The target is BHK69_03685, a small protein of the UPF0235 family from Alphaproteobacteria; the sequence shown may be one domain of it.

Target sequence: MPAWRESPDGLLLSVRLTPRGGRDGLDGVETLADGREVLKVRVRASPSDGEANAALVALLAKLLGLPRSRVTLVAGASARSKTVLLEGDSATLLARLAAFLAAG

The binder is a nanobody, a single antibody domain that usually reads its target with three loops, CDR1 to CDR3. Residues are numbered sequentially along each chain.

Starting nanobody: QVQLQESGGGLVQAGGSLRLSCAASGINAEVLIRAWYRQTPGKQRERIAIITKAGEIKYVDSVKGRFTISRDDAKNTMYLQMNSLIPEDTAVYYCNLITLDGRGFSDFWGRGTQVTVSS

The predicted pose of the binder on its target:
């Protein structure tokens, strides 16, 4: 299962979030034991779900050039594995993600 | 196997209210997104309301303050309360679910229900 999927409104991401990760950033795609792919993300924010979730939303909005209102936590509010909706043109969002991951 | 059935559409005068329901059956996966869309002829389908498993609720500006999305997980049903209807709300309304399981994301659509708001 890929870490992302196009949806009618944009892009769904499967994310694994690591709080207290030194600095905010994307760490690439990881394949989990069950065959799912996740986008690894680290944030400096504390492990508190509210702080880490807000940091994740802010980071993705900044990296993808979206207002925060177009980044929505879909699932995993209390879990490291999260699903996020990015609203916008899917092809543009994918291109930005791919460029960022390739630069790493 | 997954079936979505909208109900509650119809003809209503401007200023009136309608409540749409979307009953879901055959769901064997985690429901992540519940949404309402609408479409007028010749235009692209527009998402007007969304509620996520994480509890996020959002509306497009044209319906904010007038429409309310809600859900009843025990009945696998979502709702759209539509108040202060105006003729511009005339459209076919569709419910949408996005699920996740070990095979990935899947999206499902209802057949749509017509809402007609007369002046």
């Amino acid at each position: 299962m890929p870490a992302w999927r196009e949806s009618p409104d944009g892009l769904l991401l499967s994310v694994r979030l690591t709080p207290r990760g030194g600095r905010d950033g994307l760490d690439g795609v990881e394949t989990l034991a069950d065959g799912r792919e996740v986008l690894k993300v680290r944030v400096r924010a504390s492990p508190s779900d509210g702080e880490a979730n807000a940091a994740l939303v802010a980071l993705l909005a900044k990296l993808l050039g979206l207002p925060r209102s177009r980044v929505t936590l879909v699932a995993g509010a209390s879990a490291r594995s999260k699903t996020v909706l990015l609203e916008g043109d899917s092809a543009t969002l994918l291109a930005r993600l791919a460029a960022f991951l390739a630069a790493g | 196997q997954v079936q979505l059935q909208e109900s509650g559409g119809g003809l209503v005068q401007a200023g009136g209210s309608l409540r749409l329901s979307c009953a879901a059956s055959g769901i064997n996966a985690e429901v992540l997104i519940r949404a309402w869309y609408r479409q007028t002829p010749g235009k692209q389908r527009e998402r007007i309301a969304i509620i996520t498993k994480a509890g996020e609720i959002k509306y497009v500006d044209s319906v904010k303050g007038r429409f309310t999305i809600s859900r009843d997980d025990a009945k696998n049903t979502m709702y759209l309360q539509m108040n202060s209807l105006i003729p511009e709300d005339t459209a076919v309304y569709y419910c949408n679910l996005i699920t996740l399981d070990g095979r990935g994301f899947s999206d499902f659509w209802g057949r749509g229900t017509q809402v007609t708001v007369s002046s």

The site is a patch of strands and neighboring loops on the target. It mixes greasy residues (L12, V74, P8), charged ones (R5, D9, E87) and small polar ones (S69, T72, T83). In the starting model, CDR2 runs beside the target's L73, V74 and A75, with K58 reaching S69 and T72. CDR3 covers R5 and L12, and the framework residue R47 pairs with D9 and E87.

Nothing here was measured: the structures and every verdict on binding are computer predictions. Each variant is compared with the parent, the best design so far.

### Variant 1: A54K/G104W

This pair of substitutions, A54K in CDR2 and G104W in CDR3, scores far below the parent, a large predicted loss. In the parent, A54 sits against the target's L73 and V74 and shares a backbone-to-backbone hydrogen bond with V74, while G104 only grazes M1. The model finds no trustworthy placement for the variant, so there are no new contacts to read. One plausible reason is that a long, charged lysine suits the greasy surface of V74 poorly, but the tryptophan came with it and the two effects can't be separated. The starting design remains the parent.

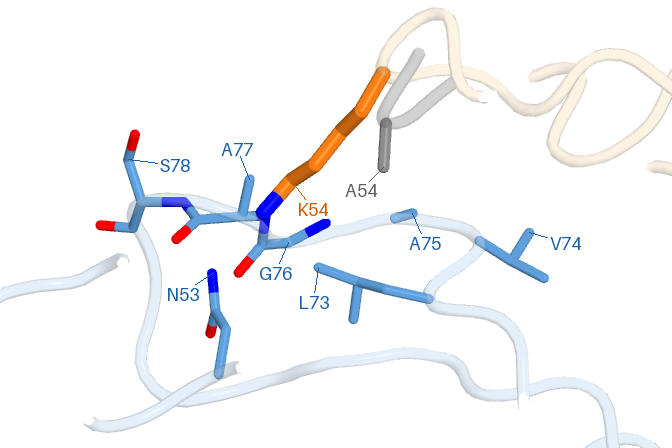
A54K laid onto the parent's pose, with the old side chain gray, the new one orange and target residues including L73, V74 and A75 blue. Dashes in these pictures mark polar contacts in a single prediction; the text goes by what most predictions agree on, which may be fewer bonds.

### Variant 2: K58Q

K58Q, in CDR2, also scores far below the parent. The parent's K58 hydrogen-bonds to the backbone of the target's S69 and to T72, and lies against T72 as well. Q58 keeps only the hydrogen bond to T72. Glutamine is shorter than lysine and carries no charge, which probably explains why it can't replace all that lysine does here. The parent is unchanged.

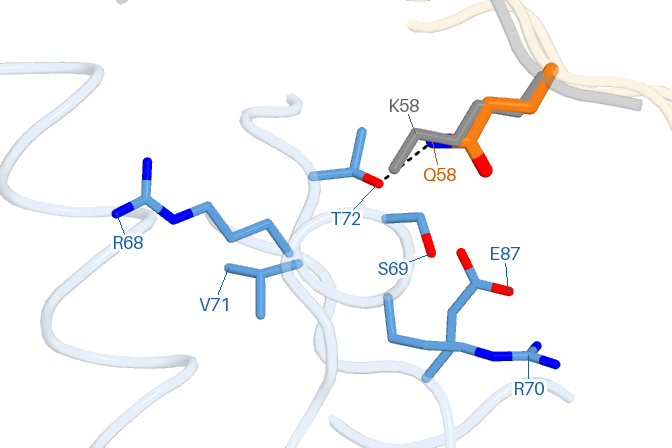
K58Q, with S69, T72 and E87 among the target residues drawn.

### Variant 3: T52V/K53E

With T52V and K53E, neighbors in CDR2, the design scores above the parent, a plain predicted gain. T52 had hydrogen-bonded to the backbone of the target's L73 and touched V74; V52 gives up that bond and rests on T72 and V74. Position 53 keeps its backbone pairing with V74 and its contact with A75. Elsewhere, K58 gains a salt bridge with E87, while L32 and A54 lose some packing. Valine's greasy side chain is a likely match for V74, though the pair was tried together, so neither substitution can claim the gain. Both carry forward into the new parent.

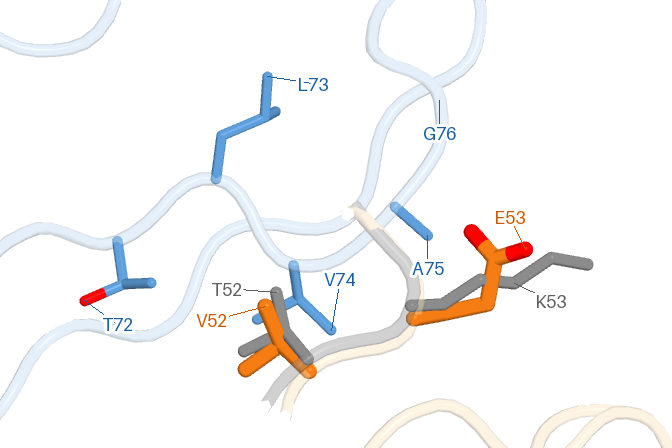
T52V/K53E beside the target's T72, L73, V74 and A75.

### Variant 4: K58Y

Swapping the same CDR2 lysine for tyrosine, K58Y, brings another large predicted loss. In the current parent, K58 bonds to the backbone of S69, to T72 and, through its charge, to E87. The model can't place the tyrosine variant with any confidence. Like glutamine, tyrosine lacks the positive charge that can answer E87, a reasonable inference for why both fail. The parent stays.

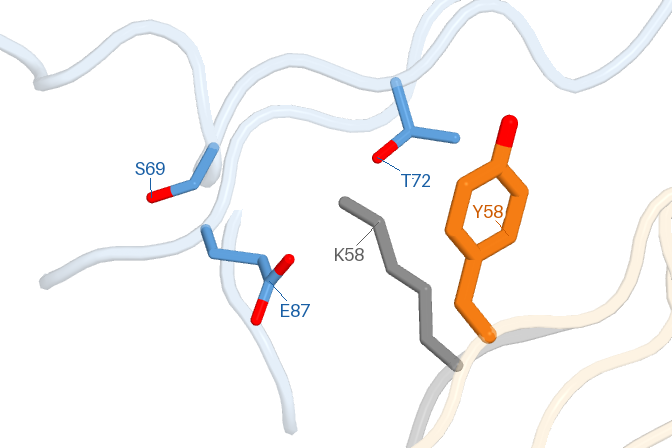
K58Y near the target's S69, T72 and E87.

### Variant 5: G102R

G102R, in CDR3, scores level with the parent. G102 merely skims the target's M1 and R36, and R102 does no more. W109, in the framework, picks up a contact with P8, with no visible benefit. An arginine has little to gain beside R36, which carries the same charge. The substitution isn't carried forward.

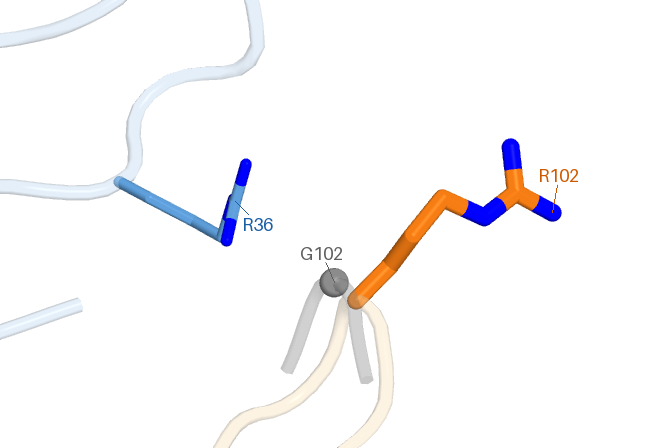
G102R near the target's R36.

### Variant 6: G104D

G104D, also in CDR3, makes no real difference to the score. G104 grazes M1; D104 grazes M1 and R5. Around it, R103 now hydrogen-bonds to the backbone of the target's D34 and lies against R36, and W109 touches P8. Why these extra contacts bring no predicted gain isn't clear from the model. The parent holds.

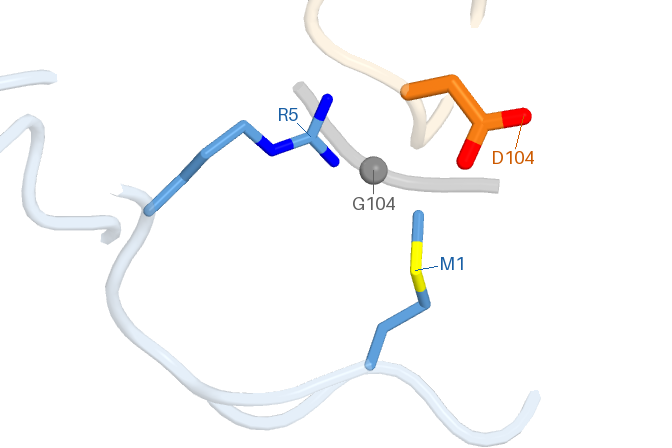
G104D near the target's M1 and R5.

### Variant 7: R103S

Here the CDR3 arginine becomes a serine, R103S, and the result is again a tie. In the parent, R103 has only a glancing touch on M1, and S103 has the same. W109 gains its contact with P8 once more. A side chain that does so little at the interface can probably be shortened at little cost. The parent is kept.

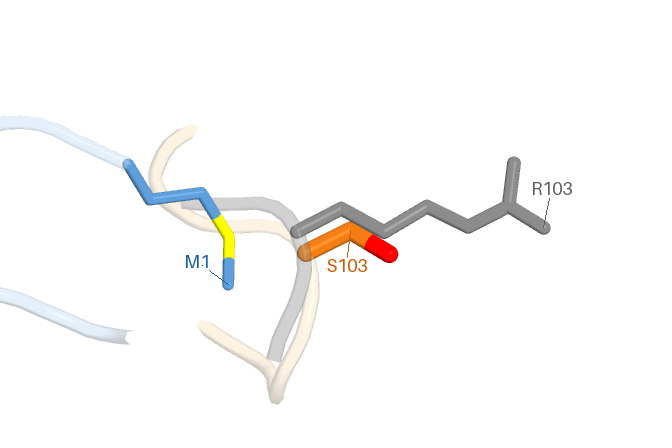
R103S near the target's M1.

### Variant 8: E53A

E53A trims one of the CDR2 residues carried forward earlier, and it scores about the same as the parent. E53 pairs with V74 through its backbone and rests on A75. A53 loses the contact with A75 but keeps the backbone pairing, which doesn't depend on the side chain; that is probably why so little changes. I33 also gains a contact with L12. The glutamate itself therefore looks dispensable, which leaves V52 or the removal of K53 as likelier sources of the earlier gain. E53 stays in the parent.

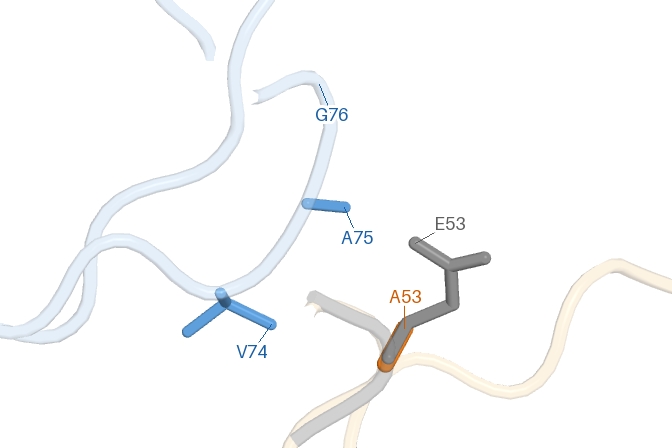
E53A beside the target's V74, A75 and G76.

### Variant 9: L32Q

L32Q, in CDR1, scores above the parent, a clear predicted gain from a single substitution. L32 lies against the target's T83, whereas Q32 hydrogen-bonds to it. Threonine is polar, so a polar partner plausibly serves it better than a greasy leucine. Q32 joins V52 and E53 in the new parent.

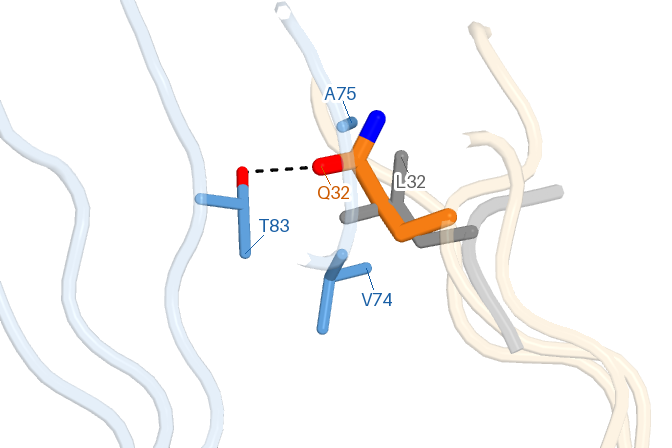
L32Q near the target's V74, A75 and T83.

### Variant 10: G102R

G102R returns, now on the improved parent, and once more the score hardly moves. G102 grazes M1, D34 and R36; this time R102 settles against D34. The charges are opposite, yet no salt bridge is modeled, which may be why the new contact adds nothing noticeable. The parent keeps its glycine.

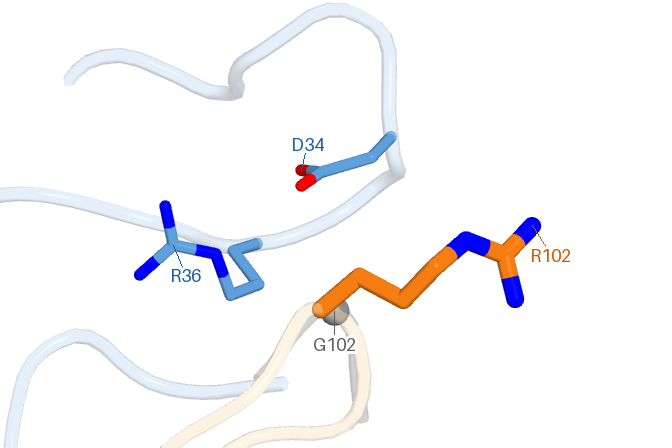
G102R near the target's D34 and R36.

### Variant 11: I98P/D101Q

Two CDR3 substitutions, I98P and D101Q, together send the score far below the parent. I98 rests on the target's L12, while D101 only brushes R36. No reliable pose emerges for the variant. Proline offers less greasy surface than isoleucine to cover L12, a possible reason, but D101Q changed at the same time and may share the blame. The parent stands.

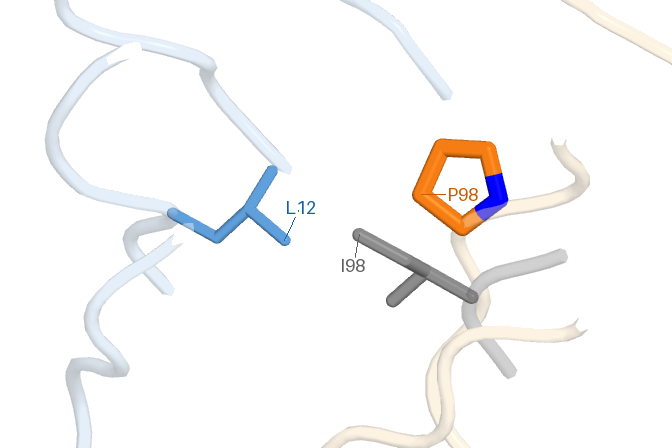
I98P near the target's L12.

### Variant 12: R34S

R34S, in CDR1, scores about the same as the parent. Neither R34 nor S34 has a lasting contact with the target, so this position seems to lie outside the working interface. The parent doesn't change.

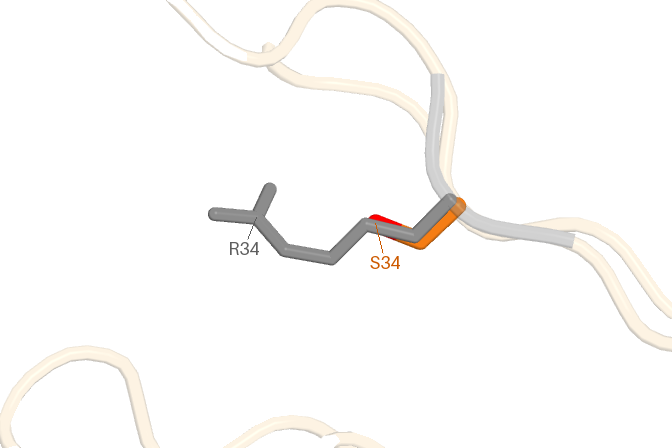
R34S, with no target residue close enough to be drawn.

### Variant 13: I33M/L100I

I33M in CDR1 and L100I in CDR3 together score below the parent, a plain predicted loss. I33 touches both L12 and V74; M33 keeps only V74. L100 has a passing touch on R36 and T83, and I100 has no steady contact. V52 also loses its packing on T72. Less greasy coverage of L12 may contribute, but the pair doesn't show which substitution matters more. Neither is kept.

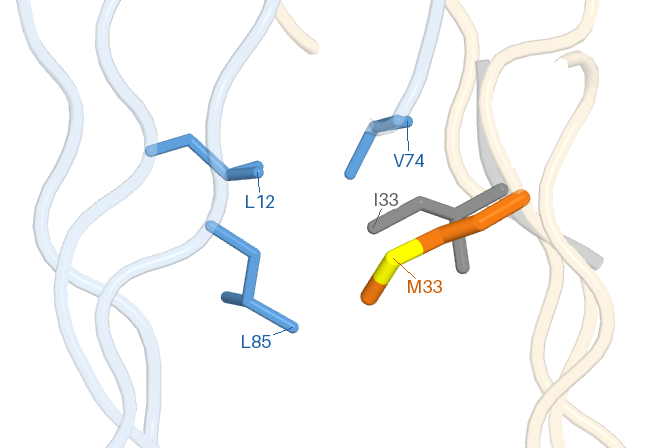
I33M near the target's L12, V74 and L85.

### Variant 14: A54I/G104Q

A54I in CDR2 and G104Q in CDR3 also score below the parent, though not drastically. On paper the contacts grow: I54 keeps the backbone pairing with V74 and spreads over L73, V74, A75 and A77, Q104 rests on M1, and R103 lies against R36. The contacts therefore don't explain the loss, and the two substitutions can't be told apart. The parent retains A54 and G104.

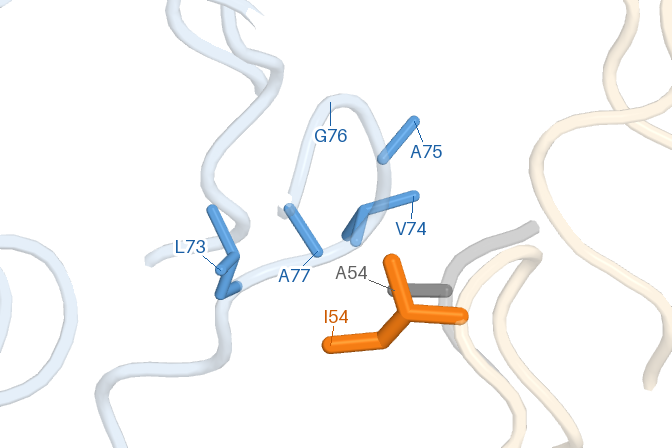
A54I beside the target's L73, V74, A75 and A77.

### Variant 15: V52R/D101E

V52R in CDR2, paired with D101E in CDR3, results in a large predicted loss. V52 lies against T72 and V74, and D101 barely meets R36. The variant has no dependable pose. A bulky, charged arginine is a poor match for V74, the likelier problem, although D101E can't be cleared. V52 and D101 remain.

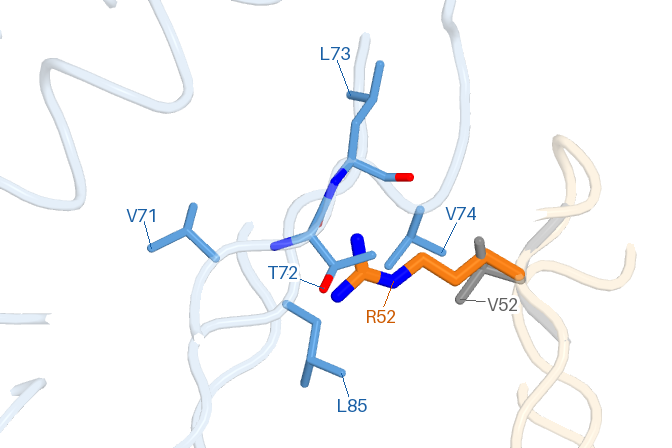
V52R laid onto the parent's pose, near the target's T72, L73 and V74.

### Variant 16: D107F

D107F, at the end of CDR3, scores above the parent, a plain predicted gain. D107 forms a salt bridge with the target's R5. F107 gives that up and instead covers R5, S7, P8 and L12. A large aromatic side chain probably suits the greasy P8 and L12 well enough to outweigh the lost charge pair. F107 is carried forward.

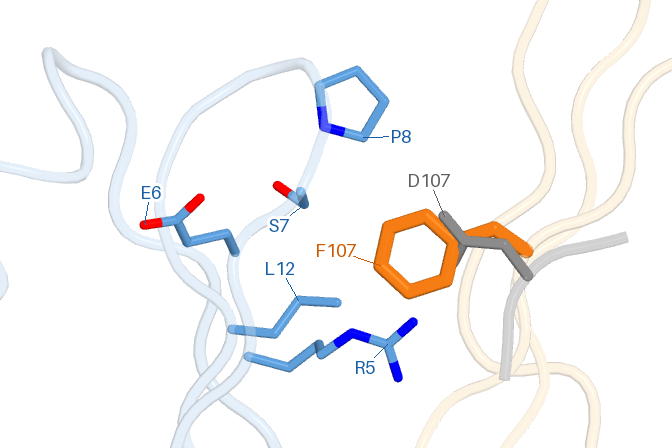
D107F among the target's R5, S7, P8 and L12.

### The best design and what the target wants

The best design overall is this last one, which carries T52V, K53E, L32Q and D107F. It is predicted to be far better than the starting nanobody, with a confidently modeled interface.

Final nanobody: QVQLQESGGGLVQAGGSLRLSCAASGINAEVQIRAWYRQTPGKQRERIAIIVEAGEIKYVDSVKGRFTISRDDAKNTMYLQMNSLIPEDTAVYYCNLITLDGRGFSFFWGRGTQVTVSS

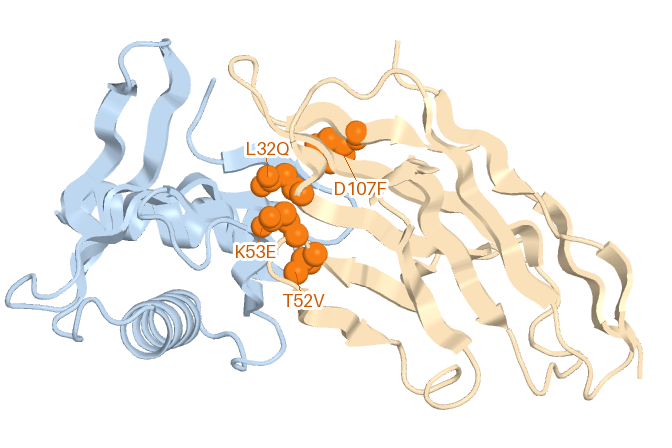
The whole final complex, target pale blue and nanobody pale orange, with the substituted side chains as orange spheres.

The predictions favor a lysine at 58, where it reaches S69, T72 and E87; neutral glutamine and tyrosine both fare far worse. They favor a greasy residue at 52 against T72 and V74, and a polar one at 32 to bond with T83. At 107, a broad aromatic over P8 and L12 outscores an acid paired with R5. Position 53 works mainly through its backbone, so glutamate and alanine serve equally.

Some lessons are less certain. Alanine at 54 is the safest choice, since lysine and isoleucine both came with losses, but each time position 104 changed too. I33 and I98 appear to help cover V74 and L12, though they too were tested only in pairs. F105, Y37, R47 and W109 make contacts in the final model but were never varied.

What to avoid, then, is losing the charge at 58 and, probably, placing a charged side chain against V74. Positions 34, 102 and 103 tolerate the single changes tried, so they offer little predicted return.